# Antibody mutations against a LuxR-type helix-turn-helix domain

The target is an HTH luxR-type domain-containing protein from Actinomycetes.

Target sequence: MRAARLGPPTGADAQIAVTIEESTATERTAVFARACGLGVRERELLHHLSTGADTRTVAARMFLSGNTVQDHLKSIFDKTGTRSRRALLSRVLGTA

Starting antibody Fv, with heavy and light chains each numbered sequentially: VH: EVQLQQSGTVLARPGASVKMSCEASGYTFTDSSIHWLKKRPGQGLEWIGTILLSWNDPSYNQRFKGKAKLTAVTSTSTAYMELSSLTNEDSAVYYCTRKLIEERSPDAFDYWGQGTTLTVSS VL: DIQMTQTTSSLSASLGDRVTISCRASQDVKKSLTWYQQKPDGTVKLLIYYASKLYSGVPSRFSGSGSGTDYSLTISNLEQEDVANYFCQQNLYDPFTFGGGTKLEIK

In silico complex, binder last:
Amino acid sequence: MRAARLGPPTGADAQIAVTIEESTATERTAVFARACGLGVRERELLHHLSTGADTRTVAARMFLSGNTVQDHLKSIFDKTGTRSRRALLSRVLGTA
Amino acid sequence: EVQLQQSGTVLARPGASVKMSCEASGYTFTDSSIHWLKKRPGQGLEWIGTILLSWNDPSYNQRFKGKAKLTAVTSTSTAYMELSSLTNEDSAVYYCTRKLIEERSPDAFDYWGQGTTLTVSS
Amino acid sequence: DIQMTQTTSSLSASLGDRVTISCRASQDVKKSLTWYQQKPDGTVKLLIYYASKLYSGVPSRFSGSGSGTDYSLTISNLEQEDVANYFCQQNLYDPFTFGGGTKLEIK
Repeated sequence: MRAARLGPPTGADAQIAVTIEESTATERTAVFARACGLGVRERELLHHLSTGADTRTVAARMFLSGNTVQDHLKSIFDKTGTRSRRALLSRVLGTA
Repeated sequence: EVQLQQSGTVLARPGASVKMSCEASGYTFTDSSIHWLKKRPGQGLEWIGTILLSWNDPSYNQRFKGKAKLTAVTSTSTAYMELSSLTNEDSAVYYCTRKLIEERSPDAFDYWGQGTTLTVSS
Repeated sequence: DIQMTQTTSSLSASLGDRVTISCRASQDVKKSLTWYQQKPDGTVKLLIYYASKLYSGVPSRFSGSGSGTDYSLTISNLEQEDVANYFCQQNLYDPFTFGGGTKLEIK
């Protein structure tokens, strides 16, 4: 959710608006993870997914096998009530 | 050179609160999580919790919920742990340690603070 | 909680020996197993992560192995500087948990 601008956009105002939007998205993700009771490794996984990394890249970054990543994803899906990576990211990132 | 510098020894009375610090240097603080550990004589290390600094949001071992509060100030690269309602069971050495969350970093605690000794006595 | 067990609490060996320190998890930790060295001065160093990956700057005489619930740290060609406490840690599921340690002494 973005903060509303009160005046016309300028370079400095545009930078402030982008910074506010980025902070709000990060805060929303953290609140979502806390509300759903995600564990530490699940939060790390969600962090990497939210940067656009595919499952193979996530596994390499976290030093996990692909099967272990799938186990963590299954747990995340159970805790968040989502059924797919796309649904999960839609809930977290707020995209249509 | 990566360093985690912890605050000094604390002597406290039962029922008090203490806040100890862990100041990081030599790397980008927000690329990491800071973990807190408890070591009592004759016992293994216990994991208290962590704060993932990119989210600035803590996670706790269930045993320490309500006992420990983890915070961080990114502008000073410092993590904090507050322990409340102190008892003799809280007397221990407390460590902070980091885990980098960036690509190609070891999935482990690669740098540790020197430890902070807390003694709770009447 | 996943319990980590190191049944050998202390170990004596001679310079040049090969020693193996064991760590058992109460359930499969899928190689998310780390070994640390704590020197007598209290300094803690990372040795091995992901069961067998050697941390940068750690001598190659250290090696890790294992899978499932059973893991080992091997120190070849034992040196005086290896006098330390060695403990394992799982980091697959929180709460993260540690073995009780194995103190290594040189005779």

Every structure and binding verdict here comes from computation, and none from experiment.

## Heavy CDR3 and light CDR3

Round 1 combines heavy K99Y, heavy D110A and light Y93K, and the set is predicted to be severely damaging. In the starting design, our first baseline, heavy K99 forms a salt bridge with target E44 while lying near the like charge of target R41. Light Y93 rests against target H72, and heavy D110 makes no lasting contact. The variant cannot be placed reliably on the target. Losing the salt bridge is a plausible cause, but the three mutations cannot be separated here.

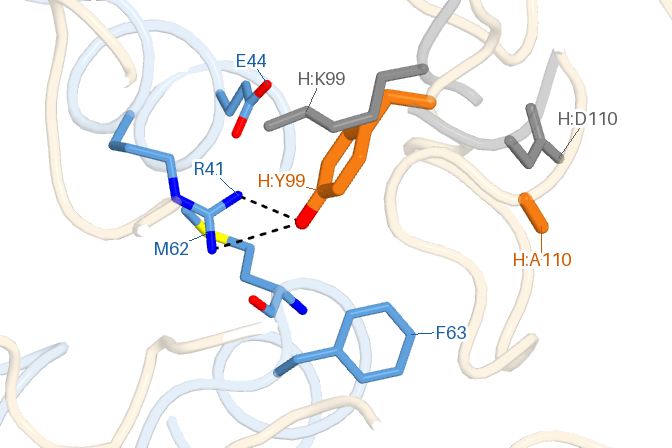
Heavy K99Y and D110A near target R41, E44, M62 and F63, with old side chains in gray, new ones in orange and target residues in blue. Dashes in these pictures mark polar contacts in a single prediction; the text goes by what most predictions agree on, which may be fewer bonds.

Round 2 pairs heavy P106A with light F96S and is predicted to be neutral. Heavy P106 only grazes target F63, whereas light F96 lies against target V40 and R41. Neither replacement keeps a stable contact, and the antibody shifts. Heavy W55 leaves target T29, A30 and R43 for E44, while heavy L52 meets R43 and E44. These new contacts may offset the lost ones. The baseline stays as it is.

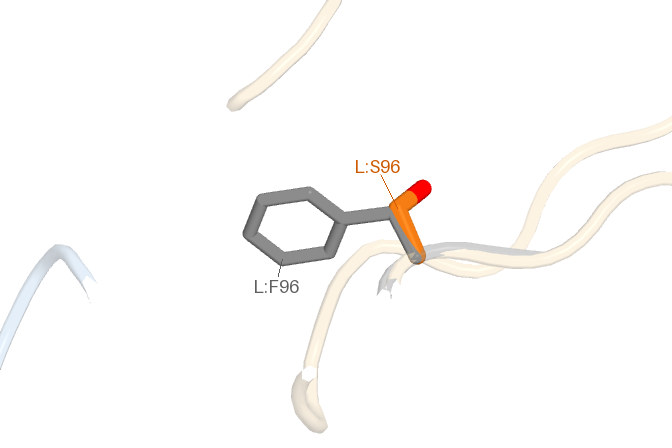
Light F96S, with the old binder laid onto the new pose and no target residue close enough to be drawn.

In round 3, heavy A108G is predicted to be beneficial. Neither alanine nor glycine makes steady contact with the target, but the neighboring heavy D107 is no longer close to target E44. Glycine allows more backbone conformations, so it may let CDR-H3 ease two negative charges apart. Heavy G108 enters the baseline.

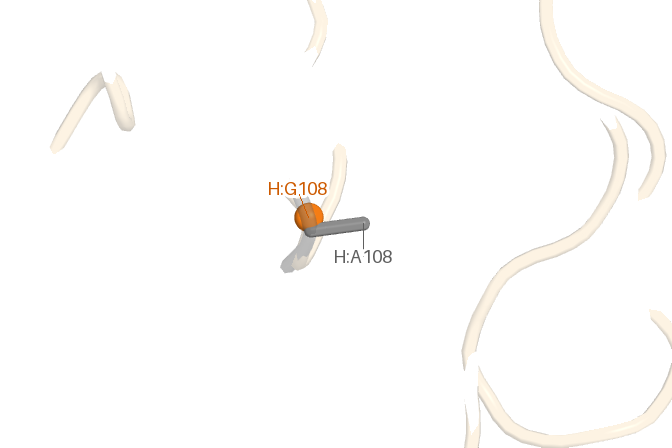
Heavy A108G, with no target residue close enough to be drawn.

Round 4 tests heavy K99Y alone, and it is predicted to be strongly deleterious. The model again finds no dependable binding arrangement, so this mutation could account for round 1 by itself. Tyrosine is bulky and uncharged, and cannot replace the lysine's salt bridge to target E44. That pairing appears to matter more than any repulsion from target R41, and heavy K99 stays.

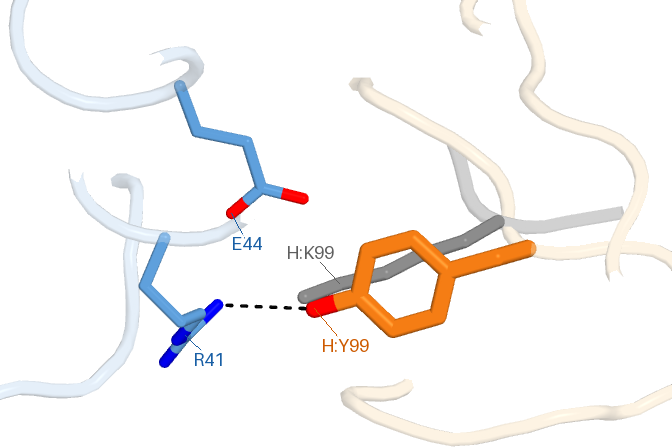
Heavy K99Y beside target R41 and E44.

## Around target H47 and F63

Round 5 brings heavy S54T together with light Y49R, a combination predicted to be advantageous. Heavy S54 in CDR-H2 only skims target T26 and H47, while threonine, with its extra methyl group, sits against H47. Heavy E102 also gains a hydrogen bond and close contact with that histidine. At light framework position 49, arginine lies against target F63, as tyrosine did. Either site could supply the gain, and both mutations are carried forward.

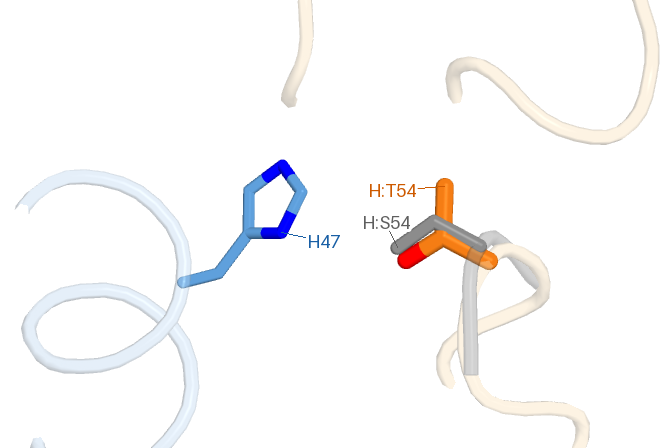
Heavy S54T beside target H47.

The reversal light R49Y, in round 6, is predicted to be damaging. Both side chains lie against target F63, so the contacts do not explain the difference. Arginine can interact favorably with an aromatic face, which is one possible reason. The comparison does show that light R49 helps in this background, and it remains in the baseline.

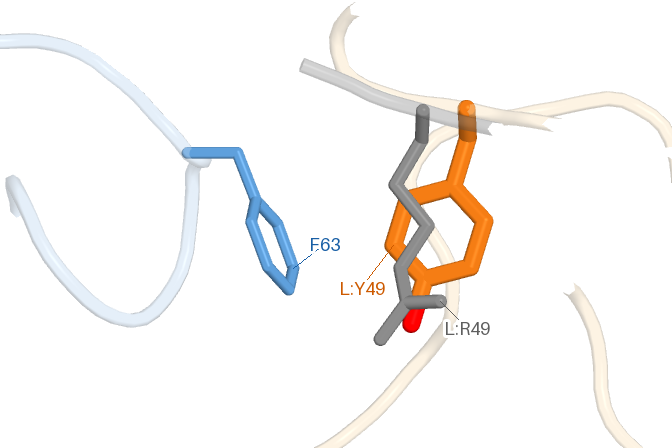
Light R49Y beside target F63.

Round 7 reverses a charge in CDR-H3 with heavy E102K, and the prediction is deleterious. The glutamate lies against target H47 and hydrogen-bonds to it, whereas lysine merely brushes target H48. Light K53 also loses contact with target F63. A carboxylate can accept a hydrogen bond from histidine and a charged lysine cannot, which probably explains the preference. Heavy E102 is kept.

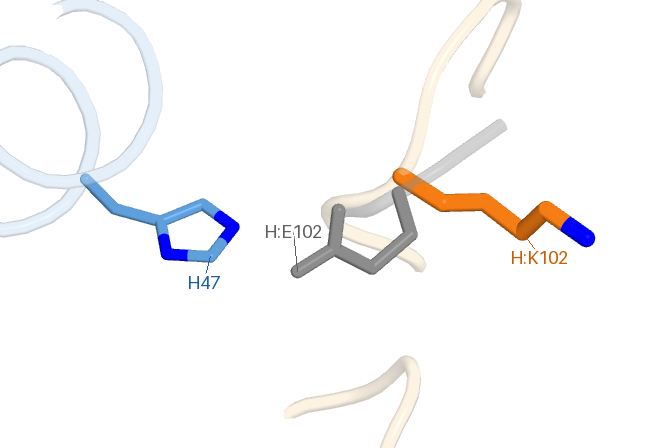
Heavy E102K beside target H47.

## The target helix carrying R41, R43 and E44

Heavy P58V, S59R and I101S make up round 8, and together they are predicted to be severely damaging. Heavy P58 has only a faint contact with target R43, heavy S59 hydrogen-bonds to that arginine, and heavy I101 rests against target E44. No trustworthy complex emerges for the variant. A long, positive side chain beside target R43 is a likely problem, though losing the rigid proline or the bulk of isoleucine could also contribute. None is retained.

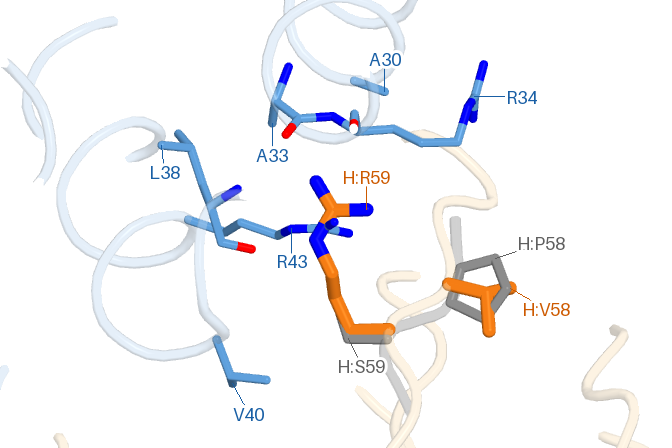
Heavy S59R and P58V laid onto the earlier design's pose, near target A30, A33, R34, L38, V40 and R43.

Round 9 introduces heavy K99L, light K53F and light L92F, with a strongly deleterious predicted result. In the baseline, light K53 lies against target F63, and light L92 sits at the fringe of target R41, L64, T68 and H72. The variant has no reliable placement. Leucine at heavy 99, like tyrosine, cannot pair with target E44, so that loss is the leading suspect. The two phenylalanines cannot be judged separately, and the baseline holds.

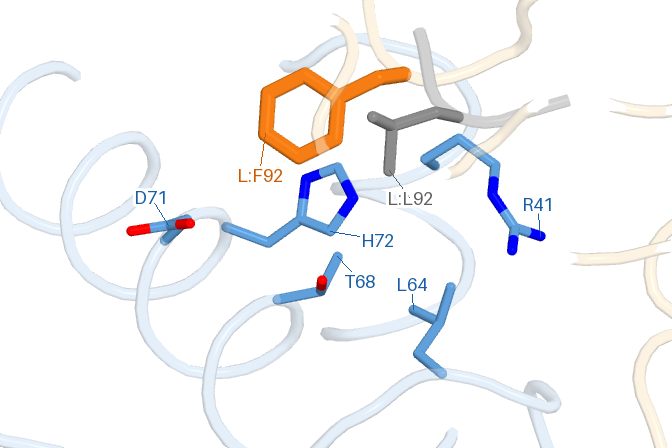
Light L92F near target R41, L64, T68, D71 and H72.

## Heavy CDR2 and the target's helical surface

For round 10, heavy D57E is predicted to be beneficial. The aspartate already touches target A30 and forms salt bridges with target R34 and R43. Glutamate preserves all of this and also lies along R34. Its extra methylene seems to add nonpolar contact while keeping the charge that suits these arginines. Heavy E57 joins the baseline.

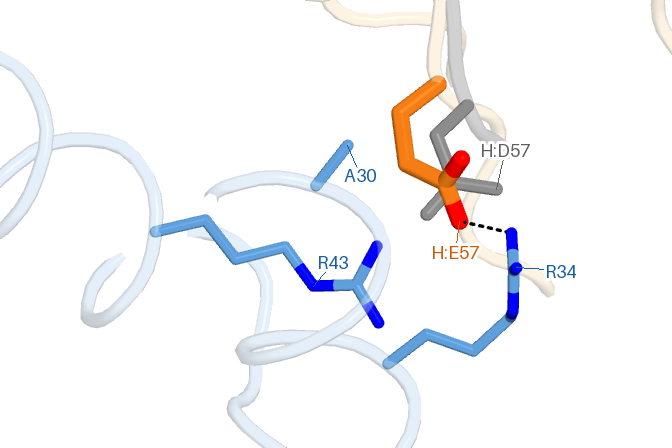
Heavy D57E among target A30, R34 and R43.

Round 11 combines heavy E57D, heavy D107S and light R49Y, and is predicted to be damaging. Heavy D57 keeps its salt bridges but gives up the close fit against target R34. Heavy S107 still meets target F63 but lacks the aspartate's salt bridge to target R41, and light Y49 still touches F63. Both reversals undo residues favored in earlier comparisons, so the cost of heavy D107S itself is unknown. The baseline is unchanged.

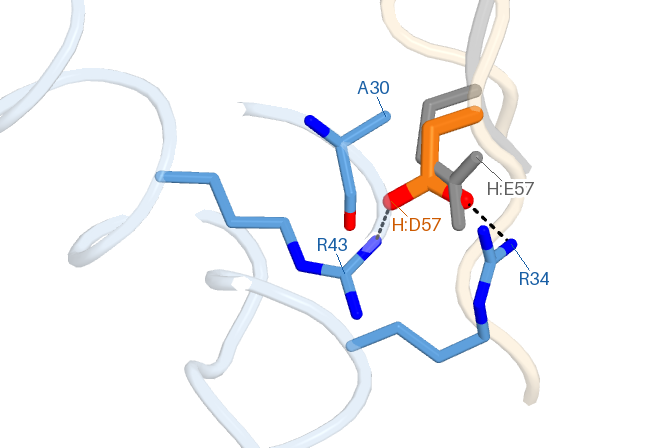
Heavy E57D among target A30, R34 and R43.

A deleterious effect is predicted for heavy W55D in round 12. The tryptophan spreads across target T26, T29, A30, A33, R43, L46 and H47. Aspartate touches only A30 and forms a salt bridge with R43. Heavy L52 and the backbone of heavy E57 gain contacts with R43, but the E57 side chain loses its salt bridge there and its close fit against target R34. A new charge pair apparently cannot replace the broad cover of an aromatic ring, so heavy W55 remains.

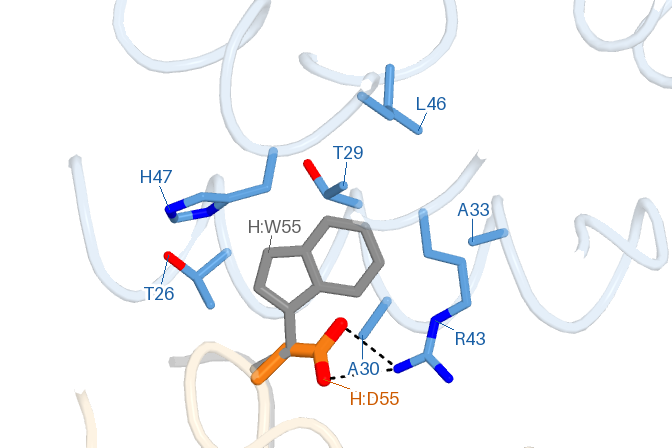
Heavy W55D against target T26, T29, A30, A33, R43, L46 and H47.

## Beside target R43 and E44

Round 13 tries heavy S59K, which is predicted to be severely damaging. In the current baseline the serine only lightly touches target V40 and R43, yet with lysine the model cannot settle on a complex. Together with the arginine in round 8, this suggests crowding, repulsion from target R43, or both. A residue with little contact can still be hard to replace, and heavy S59 is kept.

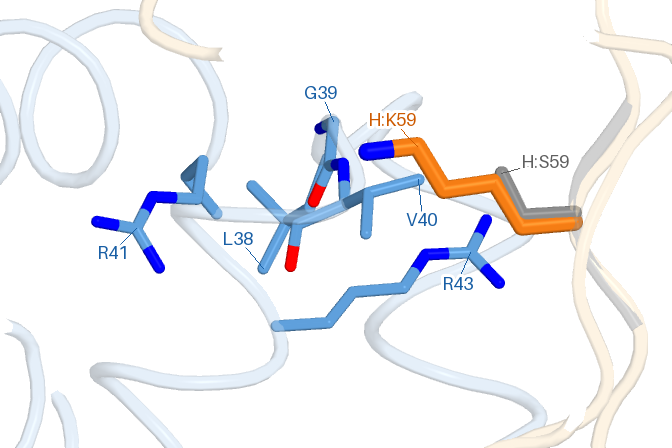
Heavy S59K laid onto the earlier design's pose, near target L38, G39, V40, R41 and R43.

Heavy K99N follows in round 14 and is predicted to be strongly deleterious. The short, neutral asparagine scarcely reaches target E44, and the salt bridge disappears. Other contacts go too: heavy W55 with target T26, heavy E57's salt bridge with target R43, and heavy I101's backbone hydrogen bond with target H48. Polarity alone seems insufficient here. Heavy K99 stays, probably favored for both its reach and its charge.

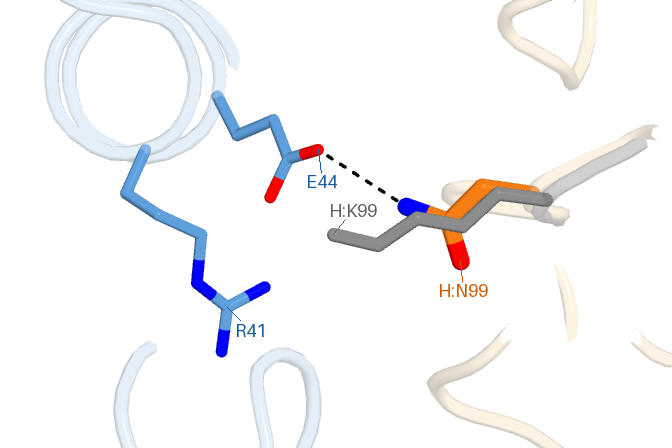
Heavy K99N beside target R41 and E44.

## From target H47 to R61 and F63

Round 15 combines heavy T54S, heavy S105P and light R49Y, and the set is predicted to be advantageous. Heavy S54 now hydrogen-bonds to target H47, where threonine rested against it. Heavy P105 sits against target R61, whereas serine only skirted R61 and F63. Light Y49 keeps the contact with F63. Meanwhile, heavy E57 loses its salt bridge to target R43, and light Y93 leaves target H72.

Proline may steady CDR-H3 as well as adding contact, but no variant isolates it. Light R49Y is unfavorable alone in round 6, so its cost is either outweighed here or dependent on context. All three mutations enter the baseline.

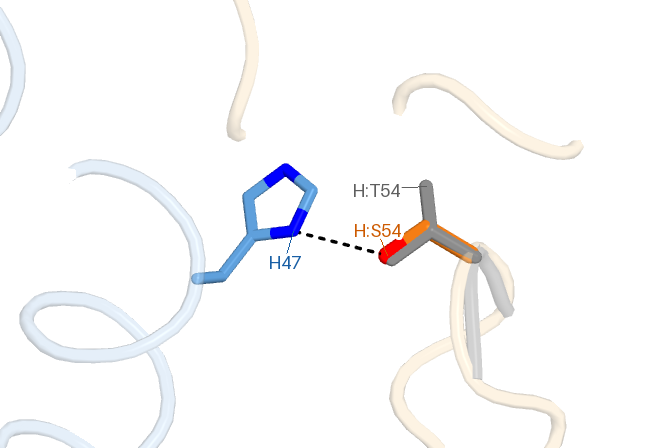
Heavy T54S beside target H47.

In round 16, heavy I101L with light Y49D is predicted to be severely damaging. Leucine lies against target E44 as isoleucine does, but aspartate at light 49 has only marginal contact with target F63. Gains elsewhere do not compensate: heavy E57 and S59 bond to target R43 again, and light Y93 returns to target H72. A short, charged side chain is probably a poor partner for F63, although leucine's different branching may also matter. Neither mutation is kept.

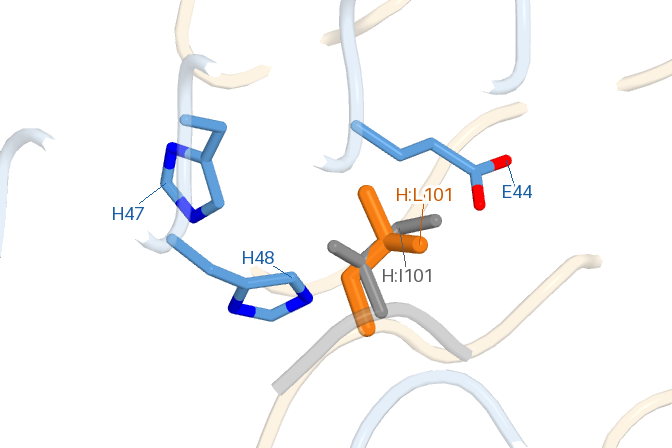
Heavy I101L near target E44, H47 and H48.

## The complete interface

The best design is the baseline from round 15, which is predicted to bind far better than the start and has a confidently modelled interface. It differs from the start by heavy D57E, S105P and A108G, and its light chain is back to the original sequence.

Final sequence: VH: EVQLQQSGTVLARPGASVKMSCEASGYTFTDSSIHWLKKRPGQGLEWIGTILLSWNEPSYNQRFKGKAKLTAVTSTSTAYMELSSLTNEDSAVYYCTRKLIEERPPDGFDYWGQGTTLTVSS VL: DIQMTQTTSSLSASLGDRVTISCRASQDVKKSLTWYQQKPDGTVKLLIYYASKLYSGVPSRFSGSGSGTDYSLTISNLEQEDVANYFCQQNLYDPFTFGGGTKLEIK

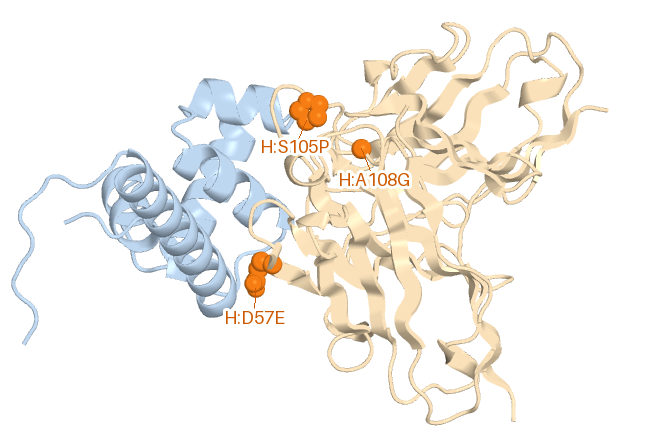
The whole final complex, with the target in pale blue, the binder in pale orange and side chains that differ from the start as orange spheres.

The predictions most clearly favor a long, positive side chain at heavy 99 to pair with target E44, and a small residue at heavy 59 beside target R43. They also favor a broad aromatic at heavy 55 over the patch around target A30, A33 and L46. Glutamate suits heavy 57, facing target R34, and heavy 102, facing target H47, where a small hydroxyl side chain at heavy 54 also fits. In CDR-H3, glycine is preferred to alanine at heavy 108, and proline at heavy 105 belongs to the best combination.

Target F63 appears to suit a large partner such as tyrosine or arginine at light 49, alongside light Y50 and K53. The model also retains heavy D107 at target R41 and light K30 at target D71, with heavy W47, heavy T50, light D94 and light F96 around target V40. None of these supporting residues is tested alone.

The predictions argue against removing the charge at heavy 99, placing long positive residues at heavy 59 or lysine at heavy 102, and trading the heavy 55 ring for a small acid. With less certainty, they also disfavor a short acid at light 49, beside target F63.